# Designing an antibody against a VbhA antitoxin domain

The target, an antitoxin VbhA domain-containing protein: MSRLVREWLLALGLYHLTTHEDRKEIDRIIEERYGMYCDDAIAQGLVSEEEFREIVEAVLRRRRKRKKVELVEIA

The starting antibody Fv: VH: QVQLVQSGSELKKPGASVKVSCKASGYSFNYGTMHWVRQAPGQGLEWMGWIEIYKGIPTYADDFKGRFVFSLDTSVSTAYLQISSLKAEDTAVYYCARIALKTLSLAYWGQGTLVTVSS VL: DIVMTQSPLSLPVTPGEPASISCKSSQSLLFESIGKSKLAWYLQKPGQSPQLLIYWDSNRASGVPDRFSGSGSGTDFTLKISRVEAEDVGVYYCKQNRGLPAFGQGTKLEIK

A model of the two together, with the target as the first chain:
Amino acid sequence: MSRLVREWLLALGLYHLTTHEDRKEIDRIIEERYGMYCDDAIAQGLVSEEEFREIVEAVLRRRRKRKKVELVEIA
Amino acid sequence: QVQLVQSGSELKKPGASVKVSCKASGYSFNYGTMHWVRQAPGQGLEWMGWIEIYKGIPTYADDFKGRFVFSLDTSVSTAYLQISSLKAEDTAVYYCARIALKTLSLAYWGQGTLVTVSS
Amino acid sequence: DIVMTQSPLSLPVTPGEPASISCKSSQSLLFESIGKSKLAWYLQKPGQSPQLLIYWDSNRASGVPDRFSGSGSGTDFTLKISRVEAEDVGVYYCKQNRGLPAFGQGTKLEIK
């Protein structure tokens, strides 16, 4: 897990709202966008606070949406 | 253009309570932490703790576990510091402050609120 | 807990001369993944709120003049002002964020 992603999530008060899988997904999104290790992208200033917030929100939203679909399919 | 605007100075008697406000603007007040820092007259800066904004969960430094309570009203983008059973030694300037992610440091500070506790 | 110790506590300086402030931590502040220490420097000018000067041990914050520089690593850190100006008067604090945040005692910079 990226140590800077962890620190940014802690600074946003979001660390405890994310699972290990959520945090890995955040890492992958950043790495895919910038073609480098996520801590390097963050340290170089390539990821803005606004972009990071949007990534985190998207990851949390996808998890909630997947849970809703699973419940509907079971019922 | 992140801004933190604090409530005005307070003059209180020992045993009373005070509630200092810190209104945030220039960003979304949905996520983050608000830090509180105390400075007694002629003294240095002392980190008191923080409150995590999404769930409203506070963390207090050891010396501030007890009479000091952090809270939020997200509908008005405001954090609060409440001090109960005020003592003369609570006389200080109280700052709210917020981390910028780029620096992982307290880059945004309120103007400070002087709380004076005097008989 | 990580203890931060600043020296000197008082620093009278003639305008135009250099100034140097030391900060030592009881434990390493190094964040190994990026090779920098979680150490910041703040200035509190008279009657004002603290302002961030240096973050990640050596990075200048936005708007901070280049006469301010931070150096050091691990446990020993230095803030240098190459030529002190009258506007630099105030109290300088180091602060760590490797453990629970803590400030140093402060160094009061005064003009002789």
């Amino acid at each position: 897990m990226s140590r800077l992603v962890r620190e940014w999530l802690l600074a946003l008060g979001l660390y405890h709202l994310t699972t290990h899988e959520d945090r890995k997904e955040i890492d992958r999104i950043i790495e895919e966008r910038y073609g480098m290790y996520c801590d390097d992208a963050i340290a170089q200033g390539l990821v803005s606070e606004e972009e990071f917030r949007e990534i985190v929100e998207a990851v949390l939203r996808r998890r909630r949406k997947r849970k809703k679909v699973e419940l509907v399919e079971i019922a | 253009q992140v801004q933190l605007v604090q409530s005005g100075s307070e003059l209180k008697k020992p045993g009373a309570s005070v509630k200092v406000s810190c209104k945030a603007s220039g960003y979304s007040f949905n996520y983050g932490t608000m830090h509180w820092v105390r400075q007694a007259p002629g003294q240095g800066l002392e980190w008191m703790g923080w409150i995590e904004i999404y769930k409203g969960i506070p963390t207090y430094a050891d010396d501030f576990k007890g009479r000091f309570v952090f809270s939020l009203d997200t509908s008005v983008s405001t954090a609060y510091l409440q001090i109960s059973s005020l003592k003369a030694e609570d006389t200080a300037v109280y700052y709210c402050a917020r981390i910028a992610l780029k620096t992982l440091s307290l880059a945004y500070w309120g103007q400070g609120t002087l709380v004076t506790v005097s008989s | 807990d990580i203890v931060m110790t600043q020296s000197p506590l008082s620093l009278p300086v003639t305008p135009g001369e250099p100034a140097s402030i030391s900060c030592k931590s009881s434990q390493s502040l190094l964040f190994e993944s990026i090779g920098k220490s979680k150490l910041a420097w703040y200035l509190q000018k008279p009657g004002q709120s603290p302002q961030l000067l240096i973050y990640w041990d050596s990075n200048r914050a936005s708007g901070v003049p280049d006469r301010f520089s931070g150096s050091g690593s691990g446990t020993d850190f230095t803030l240098k002002i190459s030529r002190v100006e009258a506007e630099d008067v105030g109290v300088y604090y180091c602060k760590q964020n490797r453990g629970l945040p803590a400030f140093g005692q402060g160094t009061k910079l005064e003009i002789k």

The site is mostly helical. It offers the target's nonpolar L4, W8, A11, L12, L14 and L17 among charged residues, including R3, E7, E49, R53 and E57. The heavy-chain loops cover the stretch from E7 to L17 and reach E49 and E57, while the light-chain loops meet R3, L4 and E7.

Numbering runs sequentially along each chain, not by an antibody scheme. Each design is made from, and compared with, the best so far, called the template. All structures and effects here are model predictions that no experiment has checked.

## 1. Heavy-chain A100E/K102Q, light-chain R98V

Heavy-chain A100 has no steady contact, heavy-chain K102 grazes target W8, and light-chain R98 sits near target R3, a like charge. What happens when all three change?

Result: Predicted binding is greatly improved, and this becomes the template. Heavy-chain Q102 packs against target W8 and hydrogen-bonds to the V47 backbone, while heavy-chain E100 brushes target E49. Light-chain V98 makes no steady contact. Elsewhere, heavy-chain S28 gains a backbone hydrogen bond to target R53. Less repulsion and new hydrogen bonds plausibly help, but no change is isolated.

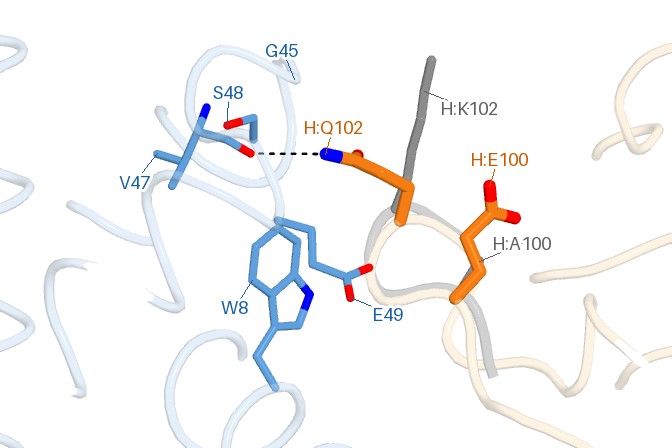
Heavy-chain K102Q and A100E near target W8, V47 and E49, with old side chains gray, new ones orange and target residues blue. Only one of the repeated predictions is pictured each time, with dashes for its possible hydrogen bonds; the description keeps to bonds found in a majority of the models.

## 2. Heavy-chain Y31Q/Q102L, light-chain E32N

Heavy-chain Y31 packs on target L14 and E57, its backbone bonding to R53. Heavy-chain Q102 holds target W8 and V47, and light-chain E32 skims target R3. How do these replacements fare?

Result: The design ranks lower. Heavy-chain Q31 contacts target L14 and R53 but no longer packs on E57. Heavy-chain L102 only grazes target W8, with no amide to bond to V47, and light-chain N32 has no steady contact. Any of these losses could contribute.

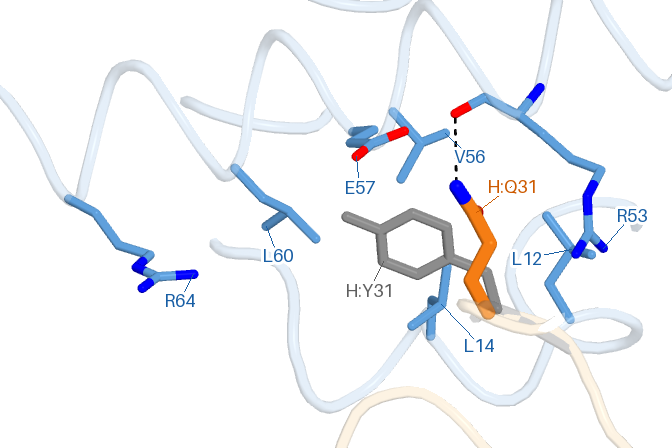
Heavy-chain Y31Q beside target L14, R53 and E57.

## 3. Heavy-chain Y31R

Heavy-chain Y31 lies against target L14 and the acidic E57. Does arginine suit that spot?

Result: The change is computed to be strongly unfavorable, and the model finds no reliable binding pose. Losing the ring's packing and placing a positive charge near target R53 are both plausible causes.

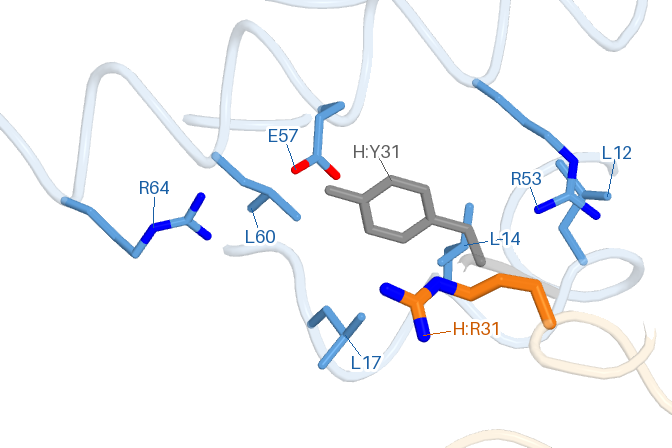
Heavy-chain Y31R with target L14, R53 and E57.

## 4. Heavy-chain Y31R/G32I

Beside heavy-chain Y31, G32 forms a backbone-to-backbone hydrogen bond with target L12. What if isoleucine here accompanies the arginine?

Result: Predicted binding is reduced. Heavy-chain R31 and I32 make only glancing contacts, and the bond to target L12 disappears, suggesting a loop that sits less snugly. The contacts do not explain why the pair fares less badly than arginine alone.

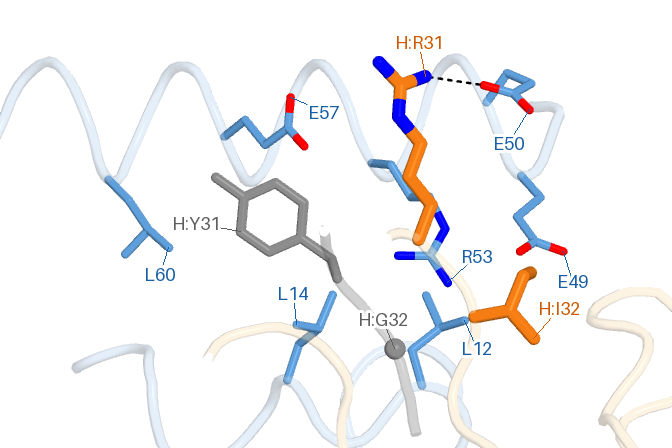
Heavy-chain Y31R/G32I among target L12, E49, R53 and E57.

## 5. Heavy-chain S28T/T33A/L101T

Heavy-chain S28 bonds to target R53, and heavy-chain T33 to the target's A11 backbone. Heavy-chain L101 packs among target W8, L12 and E49. What follows from exchanging all three?

Result: This design ranks far lower, with no dependable pose. Alanine lacks threonine's hydroxyl, and threonine offers less nonpolar surface than leucine. Either could matter, but the effects cannot be separated.

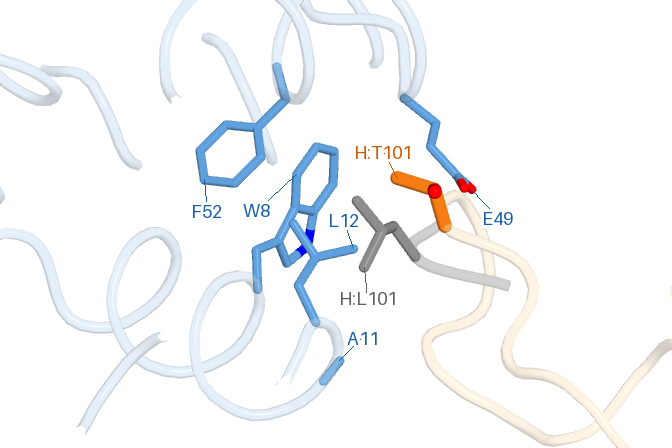
Heavy-chain L101T, overlaid on the template's pose, with target W8, L12 and E49.

## 6. Heavy-chain I57K

Heavy-chain I57 makes only slight contact with target L17. What does lysine do here?

Result: Predicted binding is essentially unchanged, and the template stays. Heavy-chain K57 finds no steady partner, while heavy-chain Y54 picks up packing on target L17. The isoleucine seems to contribute little.

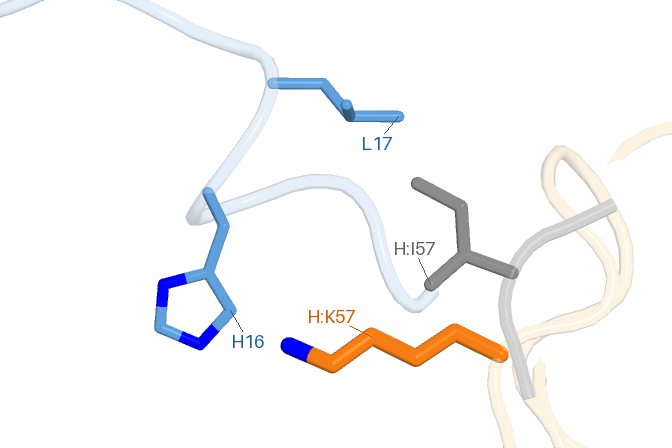
Heavy-chain I57K near target H16 and L17.

## 7. Heavy-chain I57K, light-chain K38L

Light-chain K38 forms a salt bridge with target E7. What happens if it becomes leucine while lysine again replaces heavy-chain I57, at the edge of target L17?

Result: The pair is computed to be favorable, and both changes enter the template. Light-chain L38 has no steady contact, and heavy-chain K57 brushes target H16. Heavy-chain Y31 gains packing on target R53 and a hydrogen bond to E57. The backbone bonds to R53 go, as does its close approach to the like-charged heavy-chain R98.

Since I57K alone is neutral, K38L probably drives the gain, perhaps only in this combination. A salt bridge must repay the cost of stripping water from its charges, and this one may not.

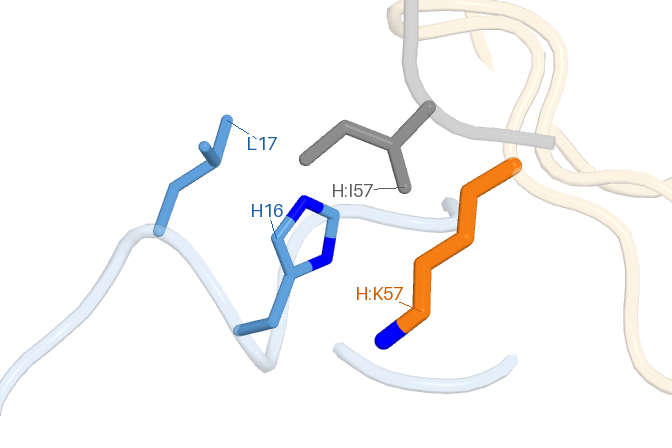
Heavy-chain I57K alongside target H16 and L17.

## 8. Heavy-chain L101I, light-chain S33A/N97L

Heavy-chain L101 packs on target W8, L12 and E49, with a backbone bond to W8. Light-chain S33 now hydrogen-bonds to target D39, and light-chain N97 grazes target E7. How does this more nonpolar set compare?

Result: Predicted binding is reduced. Heavy-chain I101 keeps the packing but loses the backbone bond. Light-chain A33 cannot make the hydroxyl bond to target D39, and light-chain L97 still just skims target E7. The two missing hydrogen bonds are the likely cost.

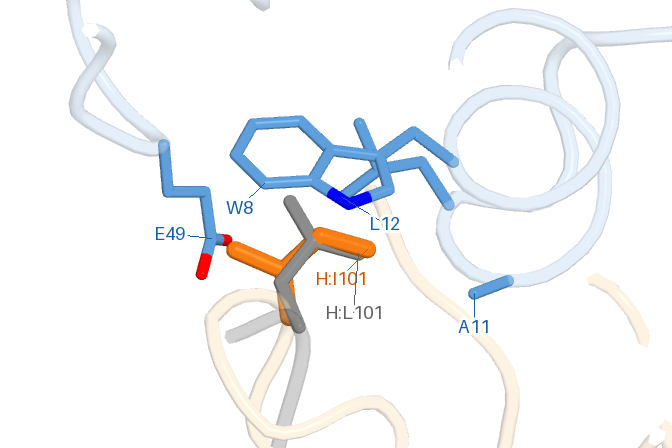
Heavy-chain L101I against target W8, L12 and E49.

## 9. Heavy-chain Y31K/Y54M/K57H

Heavy-chain Y31 contacts target L14, R53 and E57, heavy-chain Y54 rests on target L14 and L17, and heavy-chain K57 brushes target H16. What comes of replacing them together?

Result: The design ranks much lower. Heavy-chain K31 brings its positive charge up to target R53 and loses L14 and E57. Heavy-chain M54 keeps only target L14, and heavy-chain H57 has no steady contact. Repulsion and thinner packing probably combine.

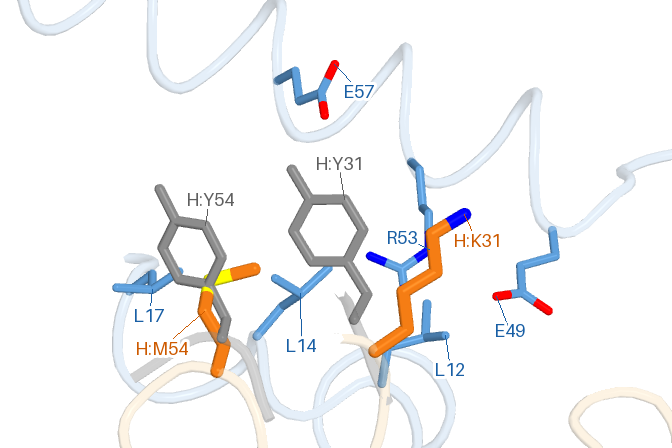
Heavy-chain Y31K/Y54M with target L14, L17, R53 and E57.

## 10. Heavy-chain T33F

Heavy-chain T33 hydrogen-bonds to the target's A11 backbone through both its side chain and its own backbone. How does an aromatic ring compare?

Result: The design ranks about level and is not kept. Heavy-chain F33 trades those bonds for packing on target A11 and G13. Neighboring contacts shift, and the gains and losses appear to cancel.

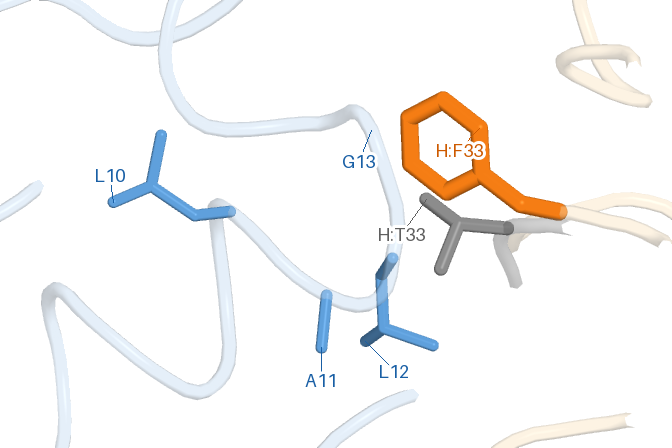
Heavy-chain T33F beside target A11 and G13.

## 11. Heavy-chain N30T/T33Q

Heavy-chain N30 has no steady contact, while heavy-chain T33 bonds to target A11. What do two different polar residues do?

Result: The changes are computed to be about neutral, so the template stands. Heavy-chain T30 remains without a partner. Heavy-chain Q33 keeps the backbone bond to target A11, packs on it, and reaches the L10 backbone. Position 33 seems to accept several ways of meeting this stretch.

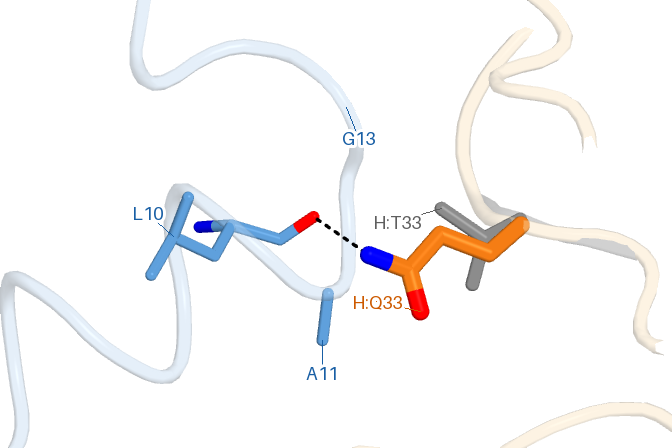
Heavy-chain T33Q near target L10 and A11.

## 12. Heavy-chain Y31G/E52Y, light-chain L30W

Heavy-chain Y31 spans target L14, R53 and E57, heavy-chain E52 lies on target G13, and the light-chain L30 backbone bonds to target R3. What if one ring goes and two arrive?

Result: Predicted binding is sharply reduced, and no trustworthy pose emerges. Glycine removes all the tyrosine's side-chain contacts, and the new rings may crowd the interface, though no single change can be blamed.

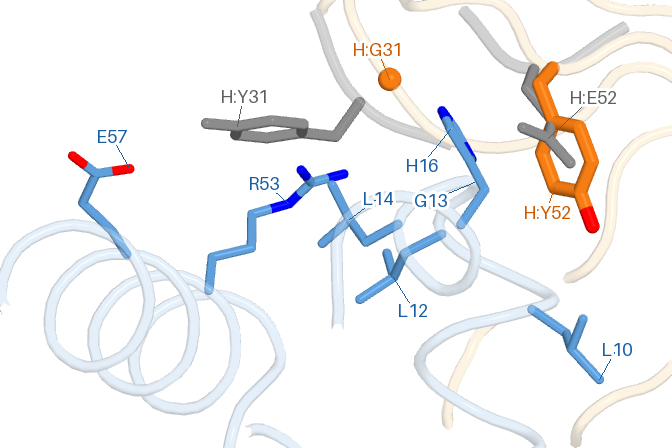
Heavy-chain Y31G/E52Y with target G13, L14, R53 and E57.

## 13. Light-chain F31W

Light-chain F31 packs against target R3, L4 and E7. What does a larger ring do?

Result: The design ranks far lower. Light-chain W31 touches the same residues, but light-chain L30 loses its bond to target R3, and light-chain S33 loses target D39. The bulkier ring probably displaces its own loop.

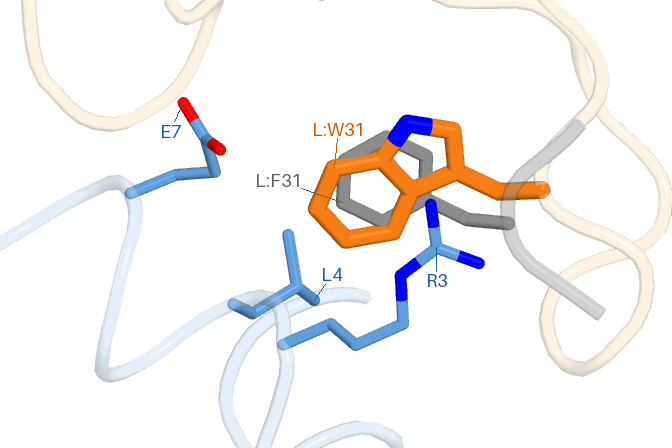
Light-chain F31W against target R3, L4 and E7.

## 14. Heavy-chain K55G

Heavy-chain K55 packs on target L17. What happens without its side chain?

Result: Predicted binding is improved, and the change joins the template. Heavy-chain G55 has no steady contact, so the contacts do not explain the gain. Glycine may suit the loop's turn, or a charge beside leucine may have been costly.

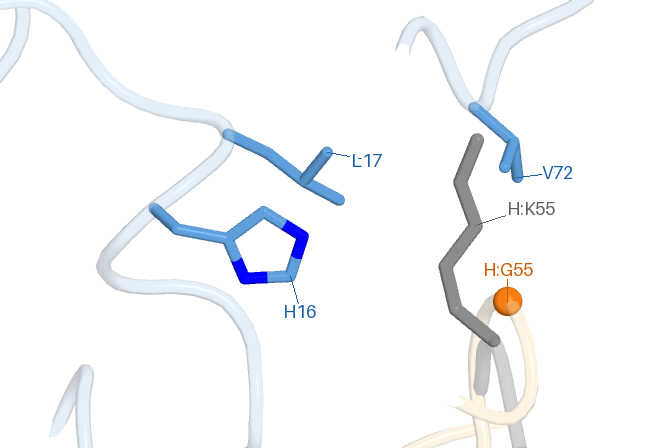
Heavy-chain K55G near target H16 and L17.

## 15. Heavy-chain K57R

Heavy-chain K57 now packs on target H16. How does arginine compare?

Result: Predicted binding is about the same, and lysine stays. Heavy-chain R57 also packs on target H16, so either long, basic side chain seems to serve.

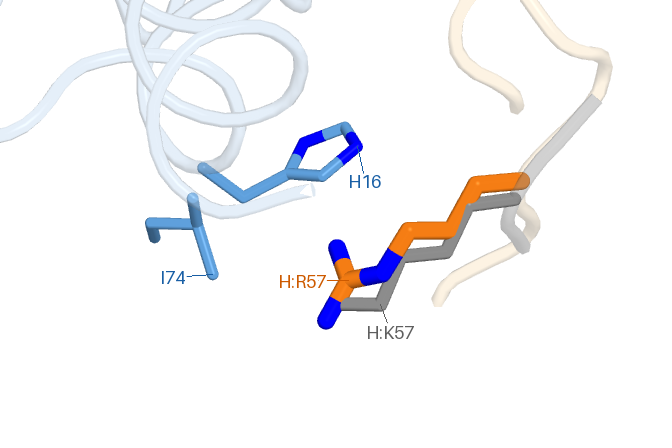
Heavy-chain K57R with target H16 and I74.

## The final design and the target's preferences

The best design is design 14: VH: QVQLVQSGSELKKPGASVKVSCKASGYSFNYGTMHWVRQAPGQGLEWMGWIEIYGGKPTYADDFKGRFVFSLDTSVSTAYLQISSLKAEDTAVYYCARIELQTLSLAYWGQGTLVTVSS VL: DIVMTQSPLSLPVTPGEPASISCKSSQSLLFESIGKSLLAWYLQKPGQSPQLLIYWDSNRASGVPDRFSGSGSGTDFTLKISRVEAEDVGVYYCKQNVGLPAFGQGTKLEIK

It carries heavy-chain K55G/I57K/A100E/K102Q and light-chain K38L/R98V. It ranks far above the start, with a confidently predicted interface.

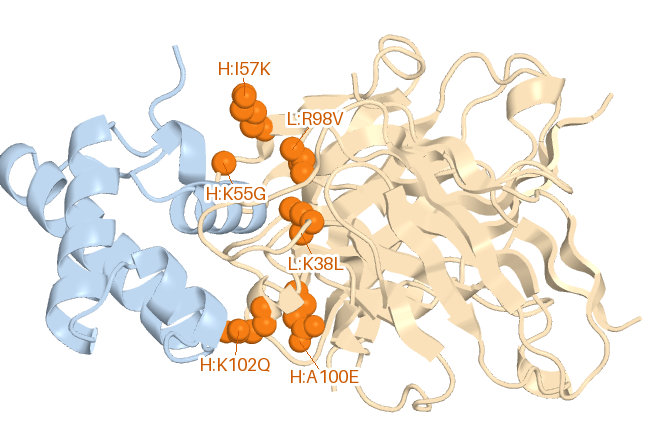
The final complex, with the target pale blue, the antibody pale orange and side chains that differ from the start as orange spheres.

On the heavy chain, the predictions favor tyrosine at 31, packing on target L14 and R53 and bonding to E57. Every design replacing it ranks lower. They also favor glycine at 32 against the target's L12 backbone, tyrosine at 54 over L14 and L17, leucine at 101 among W8, L12 and E49, and glutamine at 102 reaching V47, though these are tested only in combinations. Glycine is preferred to lysine at 55, while 33 and 57 tolerate some variety.

On the light chain, the predictions favor phenylalanine at 31 against target R3, L4 and E7 and, less certainly, serine at 33 for target D39 and uncharged residues at 38 and 98.

They argue against positive charge near target R3 or R53, a larger ring at light-chain 31, and assuming that every salt bridge is worth keeping.